# Mutating a minibinder against a putative polyhydroxyalkanoate system protein

The target was a putative polyhydroxyalkanoate system protein from Chitinivorax, possibly a single domain of it.

Target sequence: MAHISIERQHQLPLEKARQLVQQAAEQLKKDVGLDYRWSGDALHFDRPGVSGQFQVNDKHVKVDVKLGLLLSGLKGKIEQELAQYLDQYLK

Starting binder sequence: HEEEDEEEIIEAIEEIIELAEEAVEEMEESEERDEELDRALERGLIIIQVRFRELRRRGDVRALRRFREEVELFVAMLKVLRRRLQ

All structures and changes in binding described here were predicted by computation, and none was checked by experiment.

## Trial 1: E36D/R66K/L73F/L78R

E36D/R66K/L73F/L78R was predicted to bind worse than the starting design, which remained the incumbent. In the binder's third helix, Leu73 had touched the target's Val32, Arg47, Gly49, Val50 and Leu71. Phenylalanine reached target Leu34 but gave up Arg47 and Gly49. Binder Arg78 lost leucine's nonpolar contact with target Leu74, and the other two mutations also reduced contact, so the cost may have been shared.

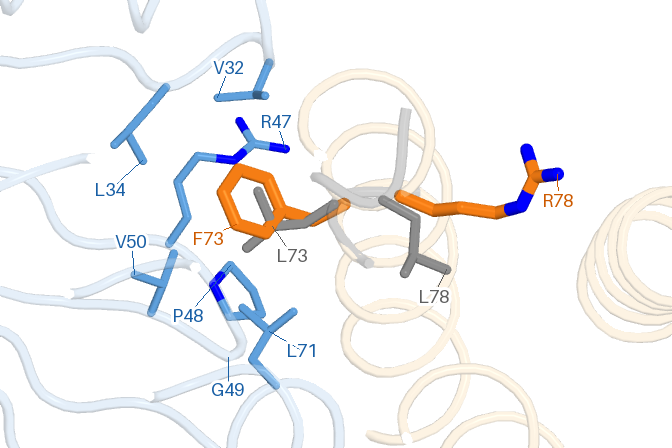
L73F and L78R near target Val32, Val50 and Leu71, with old side chains in gray, new ones in orange and target residues in blue. Throughout, dashed lines are the polar contacts of just the one model drawn; the text counts only contacts that most of the models share.

## Trial 2: E36G/E69D

E36G/E69D was tolerated in the prediction, and the incumbent stayed. Binder Asp69, though shorter than glutamate, kept both the backbone hydrogen bond with target Arg47 and the packing against Pro48. In the binder's second helix, Gly36 only grazed target Lys77, suggesting that glutamate's contact there was dispensable.

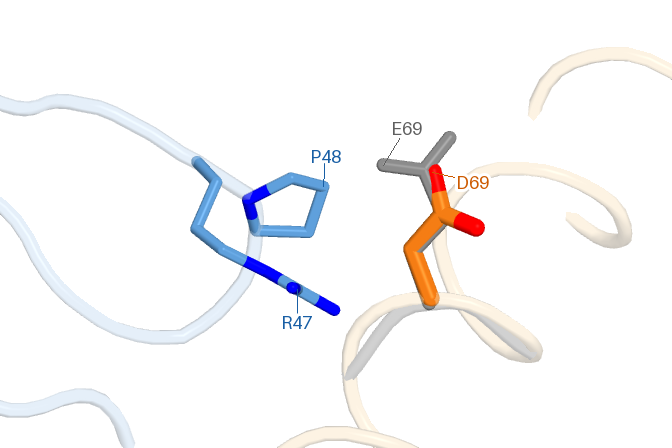
E69D beside target Arg47 and Pro48.

## Trial 3: G44K/E72D

G44K/E72D came out level in the prediction and was not kept. Where binder Gly44 had just brushed target Leu70, lysine lay against it and hydrogen-bonded to the backbone of Leu69. Lost contacts with target Lys77 and Leu74 may have offset that gain. Binder position 72 remained peripheral.

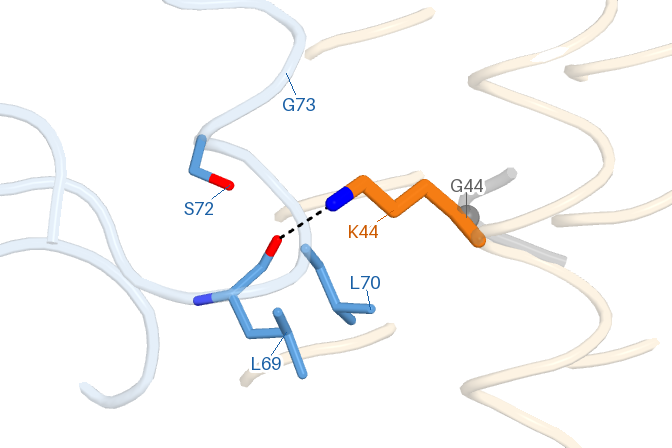
G44K with target Leu69, Leu70, Ser72 and Gly73.

## Trial 4: I47A/R83E

I47A/R83E left predicted binding about the same, so the incumbent stood. Binder Ala47 surrendered most of isoleucine's packing against target Leu69 and Leu70, and reversing the charge at binder position 83 removed a salt bridge to target Asp31. Neither interaction appeared essential.

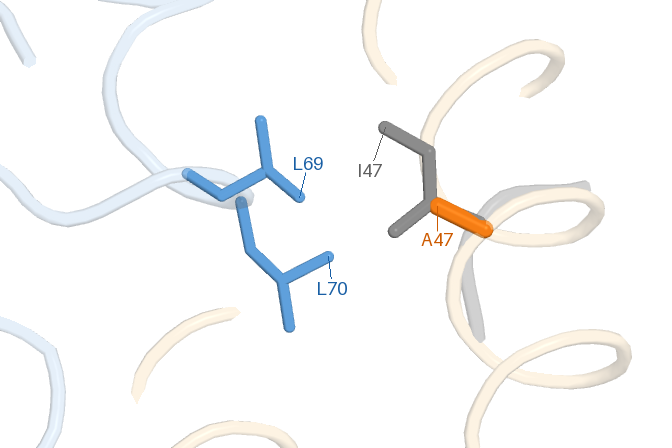
I47A next to target Leu69 and Leu70.

## Trial 5: L37K/L78Y

L37K/L78Y came out behind in the prediction. Binder Leu37 had rested against target Lys77, but lysine hardly reached it, and the salt bridge from binder Asp34 to Lys77 vanished. Repulsion between the lysines was one possible cause. Binder Tyr78 also made less contact with target Leu74 than leucine had.

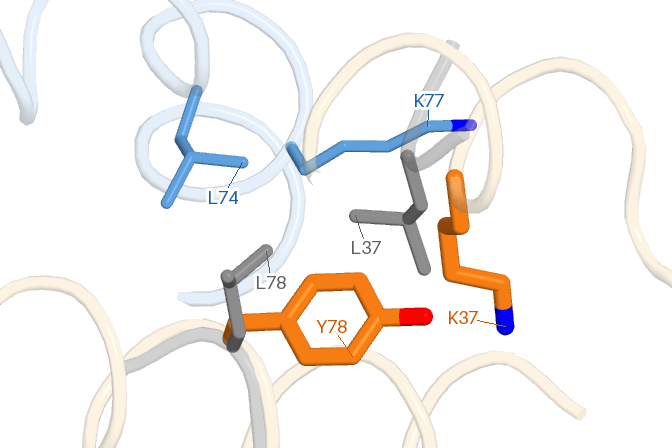
L37K and L78Y with target Leu74 and Lys77.

## Trial 6: D34L/E36D/G44W/L73M

D34L/E36D/G44W/L73M was predicted to be severely damaging. The binder's loop residue 34, now uncharged, could no longer pair with target Lys77, and Asp36 lost touch with it too. Binder Met73 let go of target Arg47 and Gly49. Binder Trp44 covered target Leu69, Leu70 and Gly73, but perhaps by displacing its neighbors, since binder Ala40 and Ile47 lost their contacts.

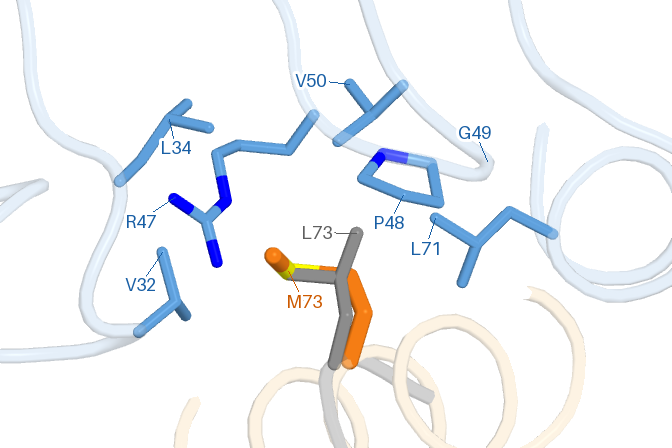
L73M among target Val32, Arg47, Gly49, Val50 and Leu71.

## Trial 7: E32P/R66Y/R82Y/R84A

E32P/R66Y/R82Y/R84A was predicted to be advantageous and became the incumbent. The contacts did not explain why. Binder Tyr66 lay against target Pro48 as arginine had, Ala84 touched target Glu81 without the former salt bridge, and binder positions 32 and 82 stayed off the interface. Proline may have stiffened the binder's loop, or tyrosine's ring may have suited Pro48, but no mutation was tested alone.

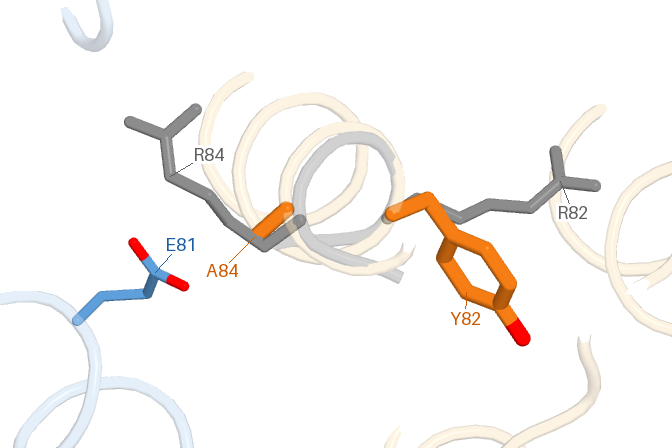
R84A and R82Y, shown with target Glu81.

## Trial 8: L37E/I47H/E69P/L73M

L37E/I47H/E69P/L73M fell far behind the new incumbent in the prediction. Binder Glu37 formed a salt bridge with target Lys77, but Asp34 lost its own, and His47 retreated from target Leu69 and Leu70. Binder Pro69 dropped the hydrogen bond to target Arg47 and may have distorted the third helix, as proline has no backbone NH. Nearby, Met73 lost target Val32, Gly49 and Leu71.

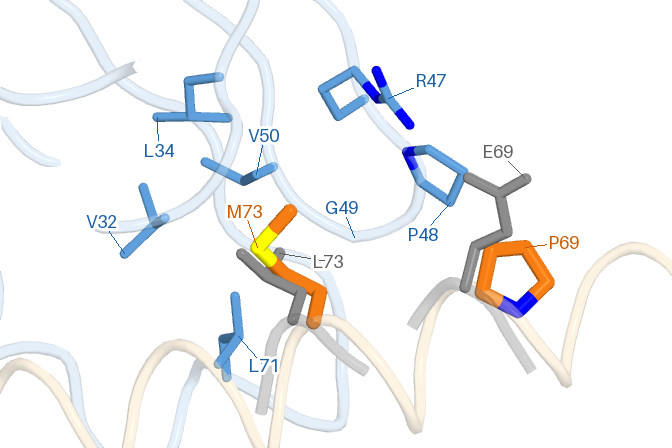
L73M and E69P facing target Val32, Arg47, Pro48 and Leu71.

## Trial 9: M77F/R83E

M77F/R83E was predicted to be tolerated, without displacing the incumbent. Binder Phe77 kept methionine's contacts with target Leu71 and Ile78 and added Leu74 and Lys77, so this nonpolar site apparently had room for a ring. Once again, losing the binder's salt bridge to target Asp31 carried no evident cost.

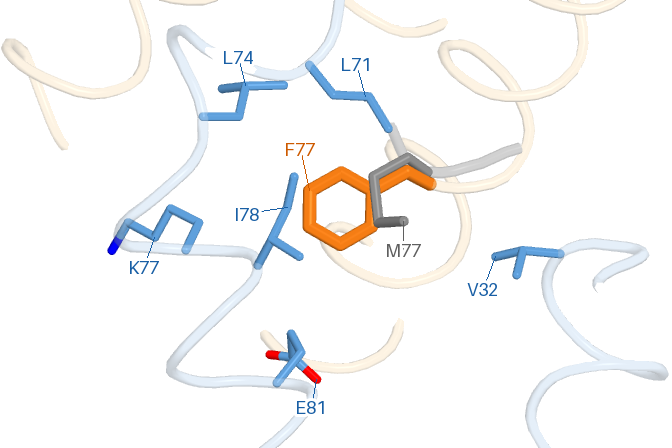
M77F with target Leu71, Leu74, Lys77 and Ile78.

## Trial 10: L73Y/M77N

L73Y/M77N was predicted to bind much worse. Binder Tyr73 hydrogen-bonded to the backbone of target Gly33 but abandoned Val32, Gly49, Val50 and Leu71. One helical turn along, Asn77 kept only target Ile78. Both mutations brought polar groups to a greasy surface, and the new hydrogen bond probably could not repay the lost packing.

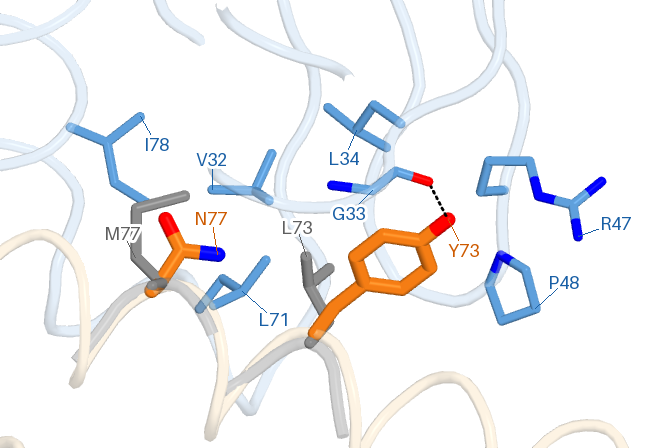
L73Y and M77N near target Gly33, Leu34, Leu71 and Ile78.

## Trial 11: D34E/E70K/L73I/F74L

D34E/E70K/L73I/F74L was damaging in the prediction. Binder Glu34 preserved the salt bridge to target Lys77, but Lys70 lost target Leu70, and binder Leu74 traded the target's Leu70 and Leu74 for Leu71. Binder Ile73, which branches closer to the backbone than leucine, no longer reached target Val32 or Leu71, hinting that shape mattered as well as hydrophobicity.

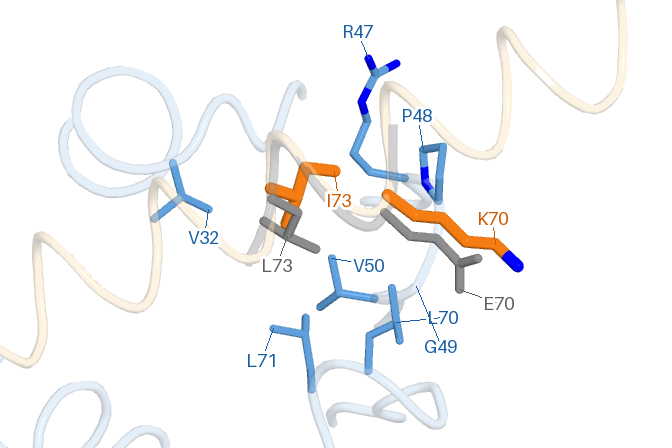
L73I and E70K with target Arg47, Pro48, Val50 and Leu70.

## Trial 12: D38G/G44A

D38G/G44A came out ahead in the prediction and was carried forward as the incumbent. Binder position 38 made no lasting contact before or after, while Ala44 came lightly against target Leu70. Binder Ala40 gained target Gly73, though several other contacts faded. The contacts alone gave little explanation, but alanine favors a helix more than glycine does and may have steadied the second helix where it met the target.

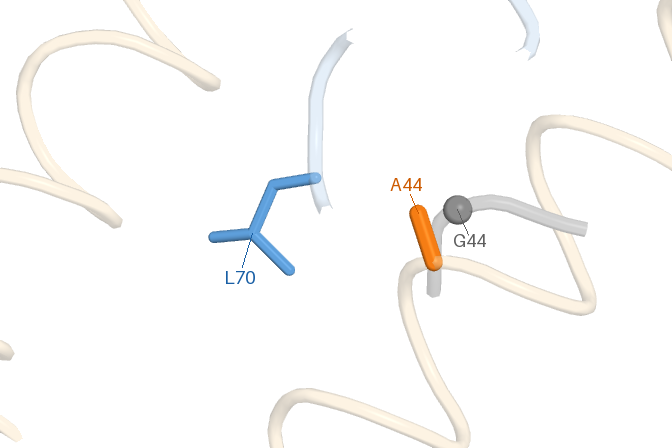
G44A beside target Leu70.

## Trial 13: R51G/V71H/L78F/A84R

R51G/V71H/L78F/A84R was predicted to be strongly damaging. Binder Arg84 restored the salt bridge to target Glu81, His71 pressed on target Leu70, and Phe78 remained marginal. However, binder Leu41 lost target Leu74 and Arg83 lost target Asp31. Glycine at position 51 may have weakened the binder's second helix, but the contacts did not account for so large a drop.

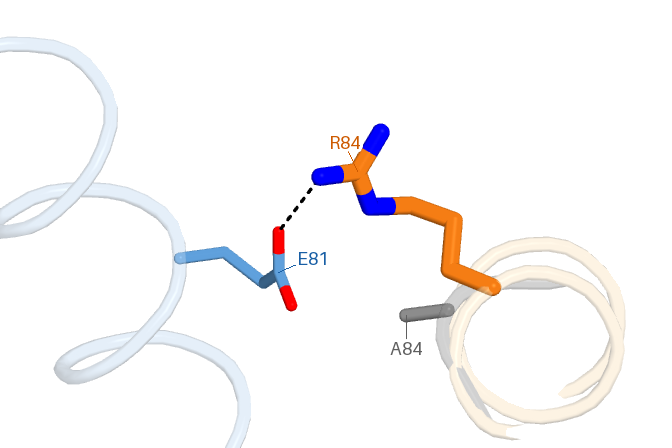
A84R opposite target Glu81.

## Trial 14: Y66F/E70D

Y66F/E70D was predicted to bind worse than the incumbent. Binder Tyr66 and Glu70 had both rested on the target's loop residue Pro48. Phenylalanine made no lasting contact, and the shorter aspartate only skimmed it. These chemically modest changes together uncovered Pro48, the likeliest source of the loss.

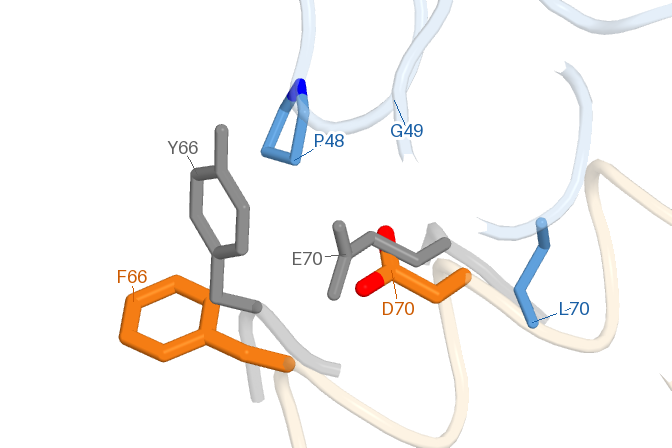
E70D and Y66F near target Pro48, Gly49 and Leu70.

## Trial 15: F74L/A84K

F74L/A84K finished behind in the prediction. As in trial 11, leucine at binder position 74 touched target Leu71 instead of Leu70, suggesting that the aromatic ring was better shaped to cover Leu70. Binder Lys84 touched target Glu81 as alanine had, forming no salt bridge despite its opposite charge.

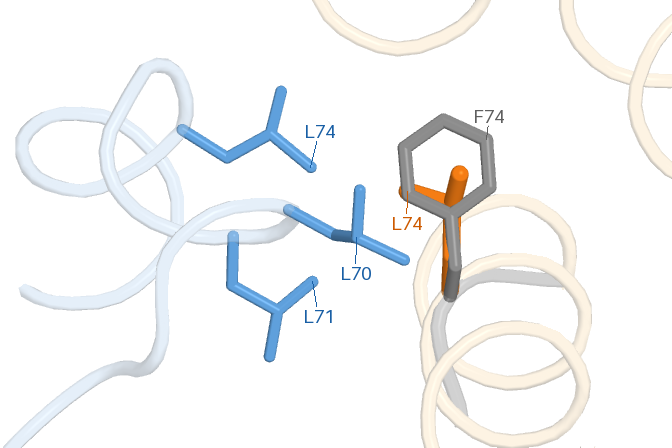
F74L with target Leu70, Leu71 and Leu74.

## Trial 16: A44P/E69M/F74M/L81V

A44P/E69M/F74M/L81V was predicted to bind far worse. Binder Met69 retained the backbone hydrogen bond with target Arg47, and Met74 touched target Leu70 and Leu71, but the smaller Val81 lost target Ile78. Proline at position 44 may have disrupted the binder's second helix, since the flanking Ala40 and Ile47 both lost their contacts.

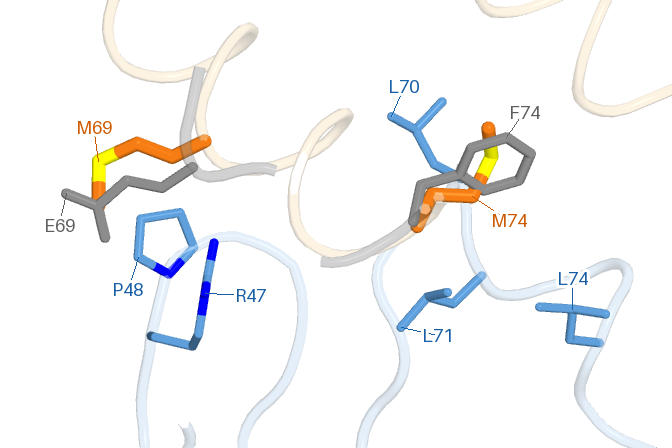
E69M and F74M with target Arg47, Pro48, Leu70 and Leu71.

## Trial 17: R33K/A44G/L81F/Y82F

R33K/A44G/L81F/Y82F came out far behind in the prediction. Binder Phe81 added target Leu74 and Glu81 to leucine's contacts with Lys77 and Ile78, while Ala84 lost Glu81. Binder positions 33 and 82 remained off the interface. The contacts left the drop unexplained, though crowding by the ring or the return to flexible Gly44 could have contributed.

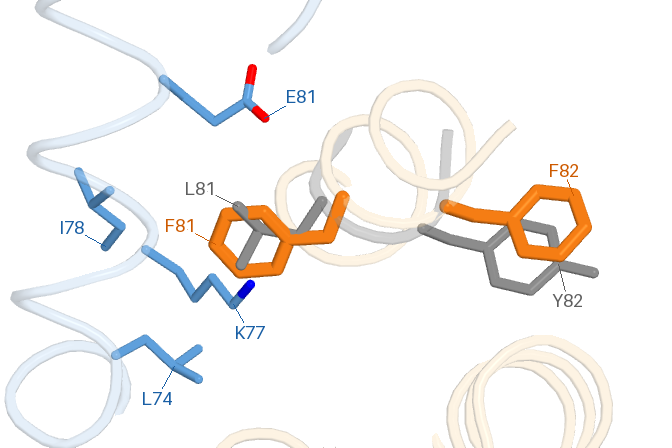
L81F and Y82F, shown with target Leu74, Lys77, Ile78 and Glu81.

## Trial 18: V71W/A76K

V71W/A76K was predicted to be highly damaging. Binder Trp71 leaned on target Leu70, which valine had scarcely touched, and Lys76 put a long, charged side chain against nonpolar Val32 of the target. The extra bulk may have shifted the binder. As with His71 in trial 13, its Leu41 and Arg83 lost their target partners.

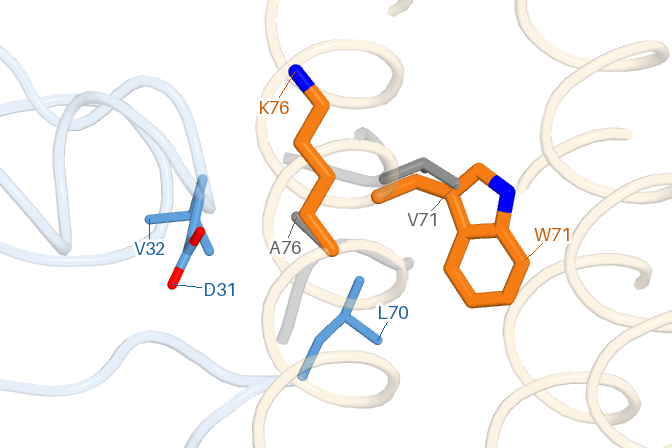
A76K and V71W near target Asp31, Val32 and Leu70.

## Trial 19: D5T/E28I/G38D/Q49R

D5T/E28I/G38D/Q49R was neutral in the prediction and was not adopted. None of these binder positions held a lasting contact before or after. Restoring Asp38 without apparent cost suggested that Ala44 had supplied the gain in trial 12, although the accompanying mutations left some doubt.

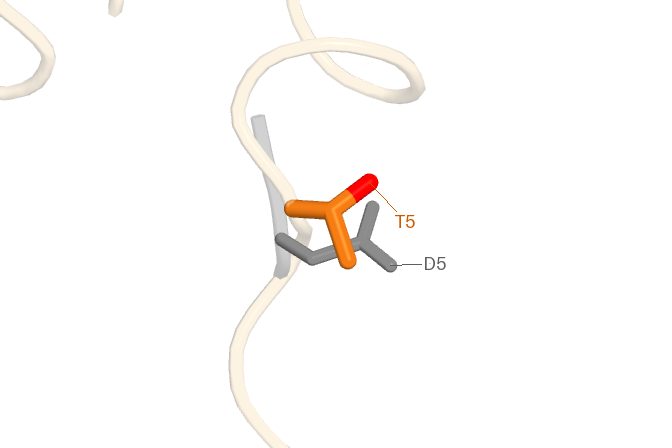
D5T, with no target residue close enough to be drawn.

## The final design

The best design was the incumbent from trial 12, carrying E32P/D38G/G44A/R66Y/R82Y/R84A. It was predicted to bind far better than the starting design, with a confidently modelled interface.

Final binder sequence: HEEEDEEEIIEAIEEIIELAEEAVEEMEESEPRDEELGRALERALIIIQVRFRELRRRGDVRALRYFREEVELFVAMLKVLYRALQ

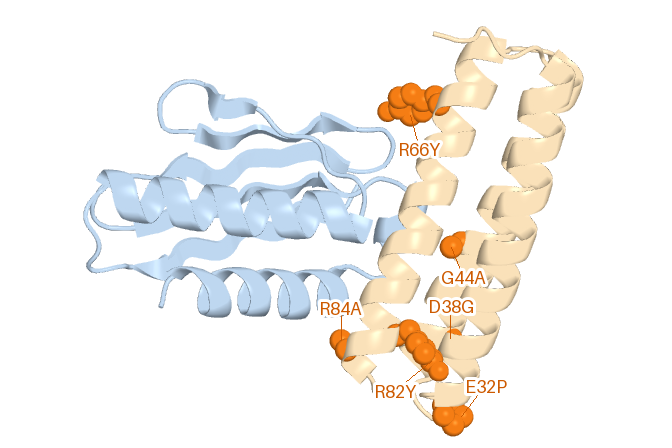
The final complex, with the target in pale blue, the binder in pale orange and side chains that differ from the start as orange spheres.

## What this target wants from a binder

The predictions favored a nonpolar face on the binder's third helix, though grouped mutations made each position's role an inference. Binder Leu73 sat against target Arg47, Gly49, Val50 and Leu71, and Phe74 covered target Leu70. Every variant replacing either was predicted to bind worse. Binder position 77 suited methionine or phenylalanine against target Leu71 and Ile78, and position 81 did best as leucine against target Lys77 and Ile78.

Around that core, the predictions favored binder Tyr66 and Glu70 on target Pro48, an acidic residue at position 34 near target Lys77, and alanine at position 44 beside target Leu70. Binder position 69 accepted either acidic side chain. Salt bridges to target Asp31 and Glu81 appeared optional.

The changes to avoid, on these predictions, were polar groups in the nonpolar core, prolines within the contacting helices, and larger side chains in place of binder Val71, Ala76 or Leu78. Preserving the fit of the existing side chains was generally favored over adding contacts.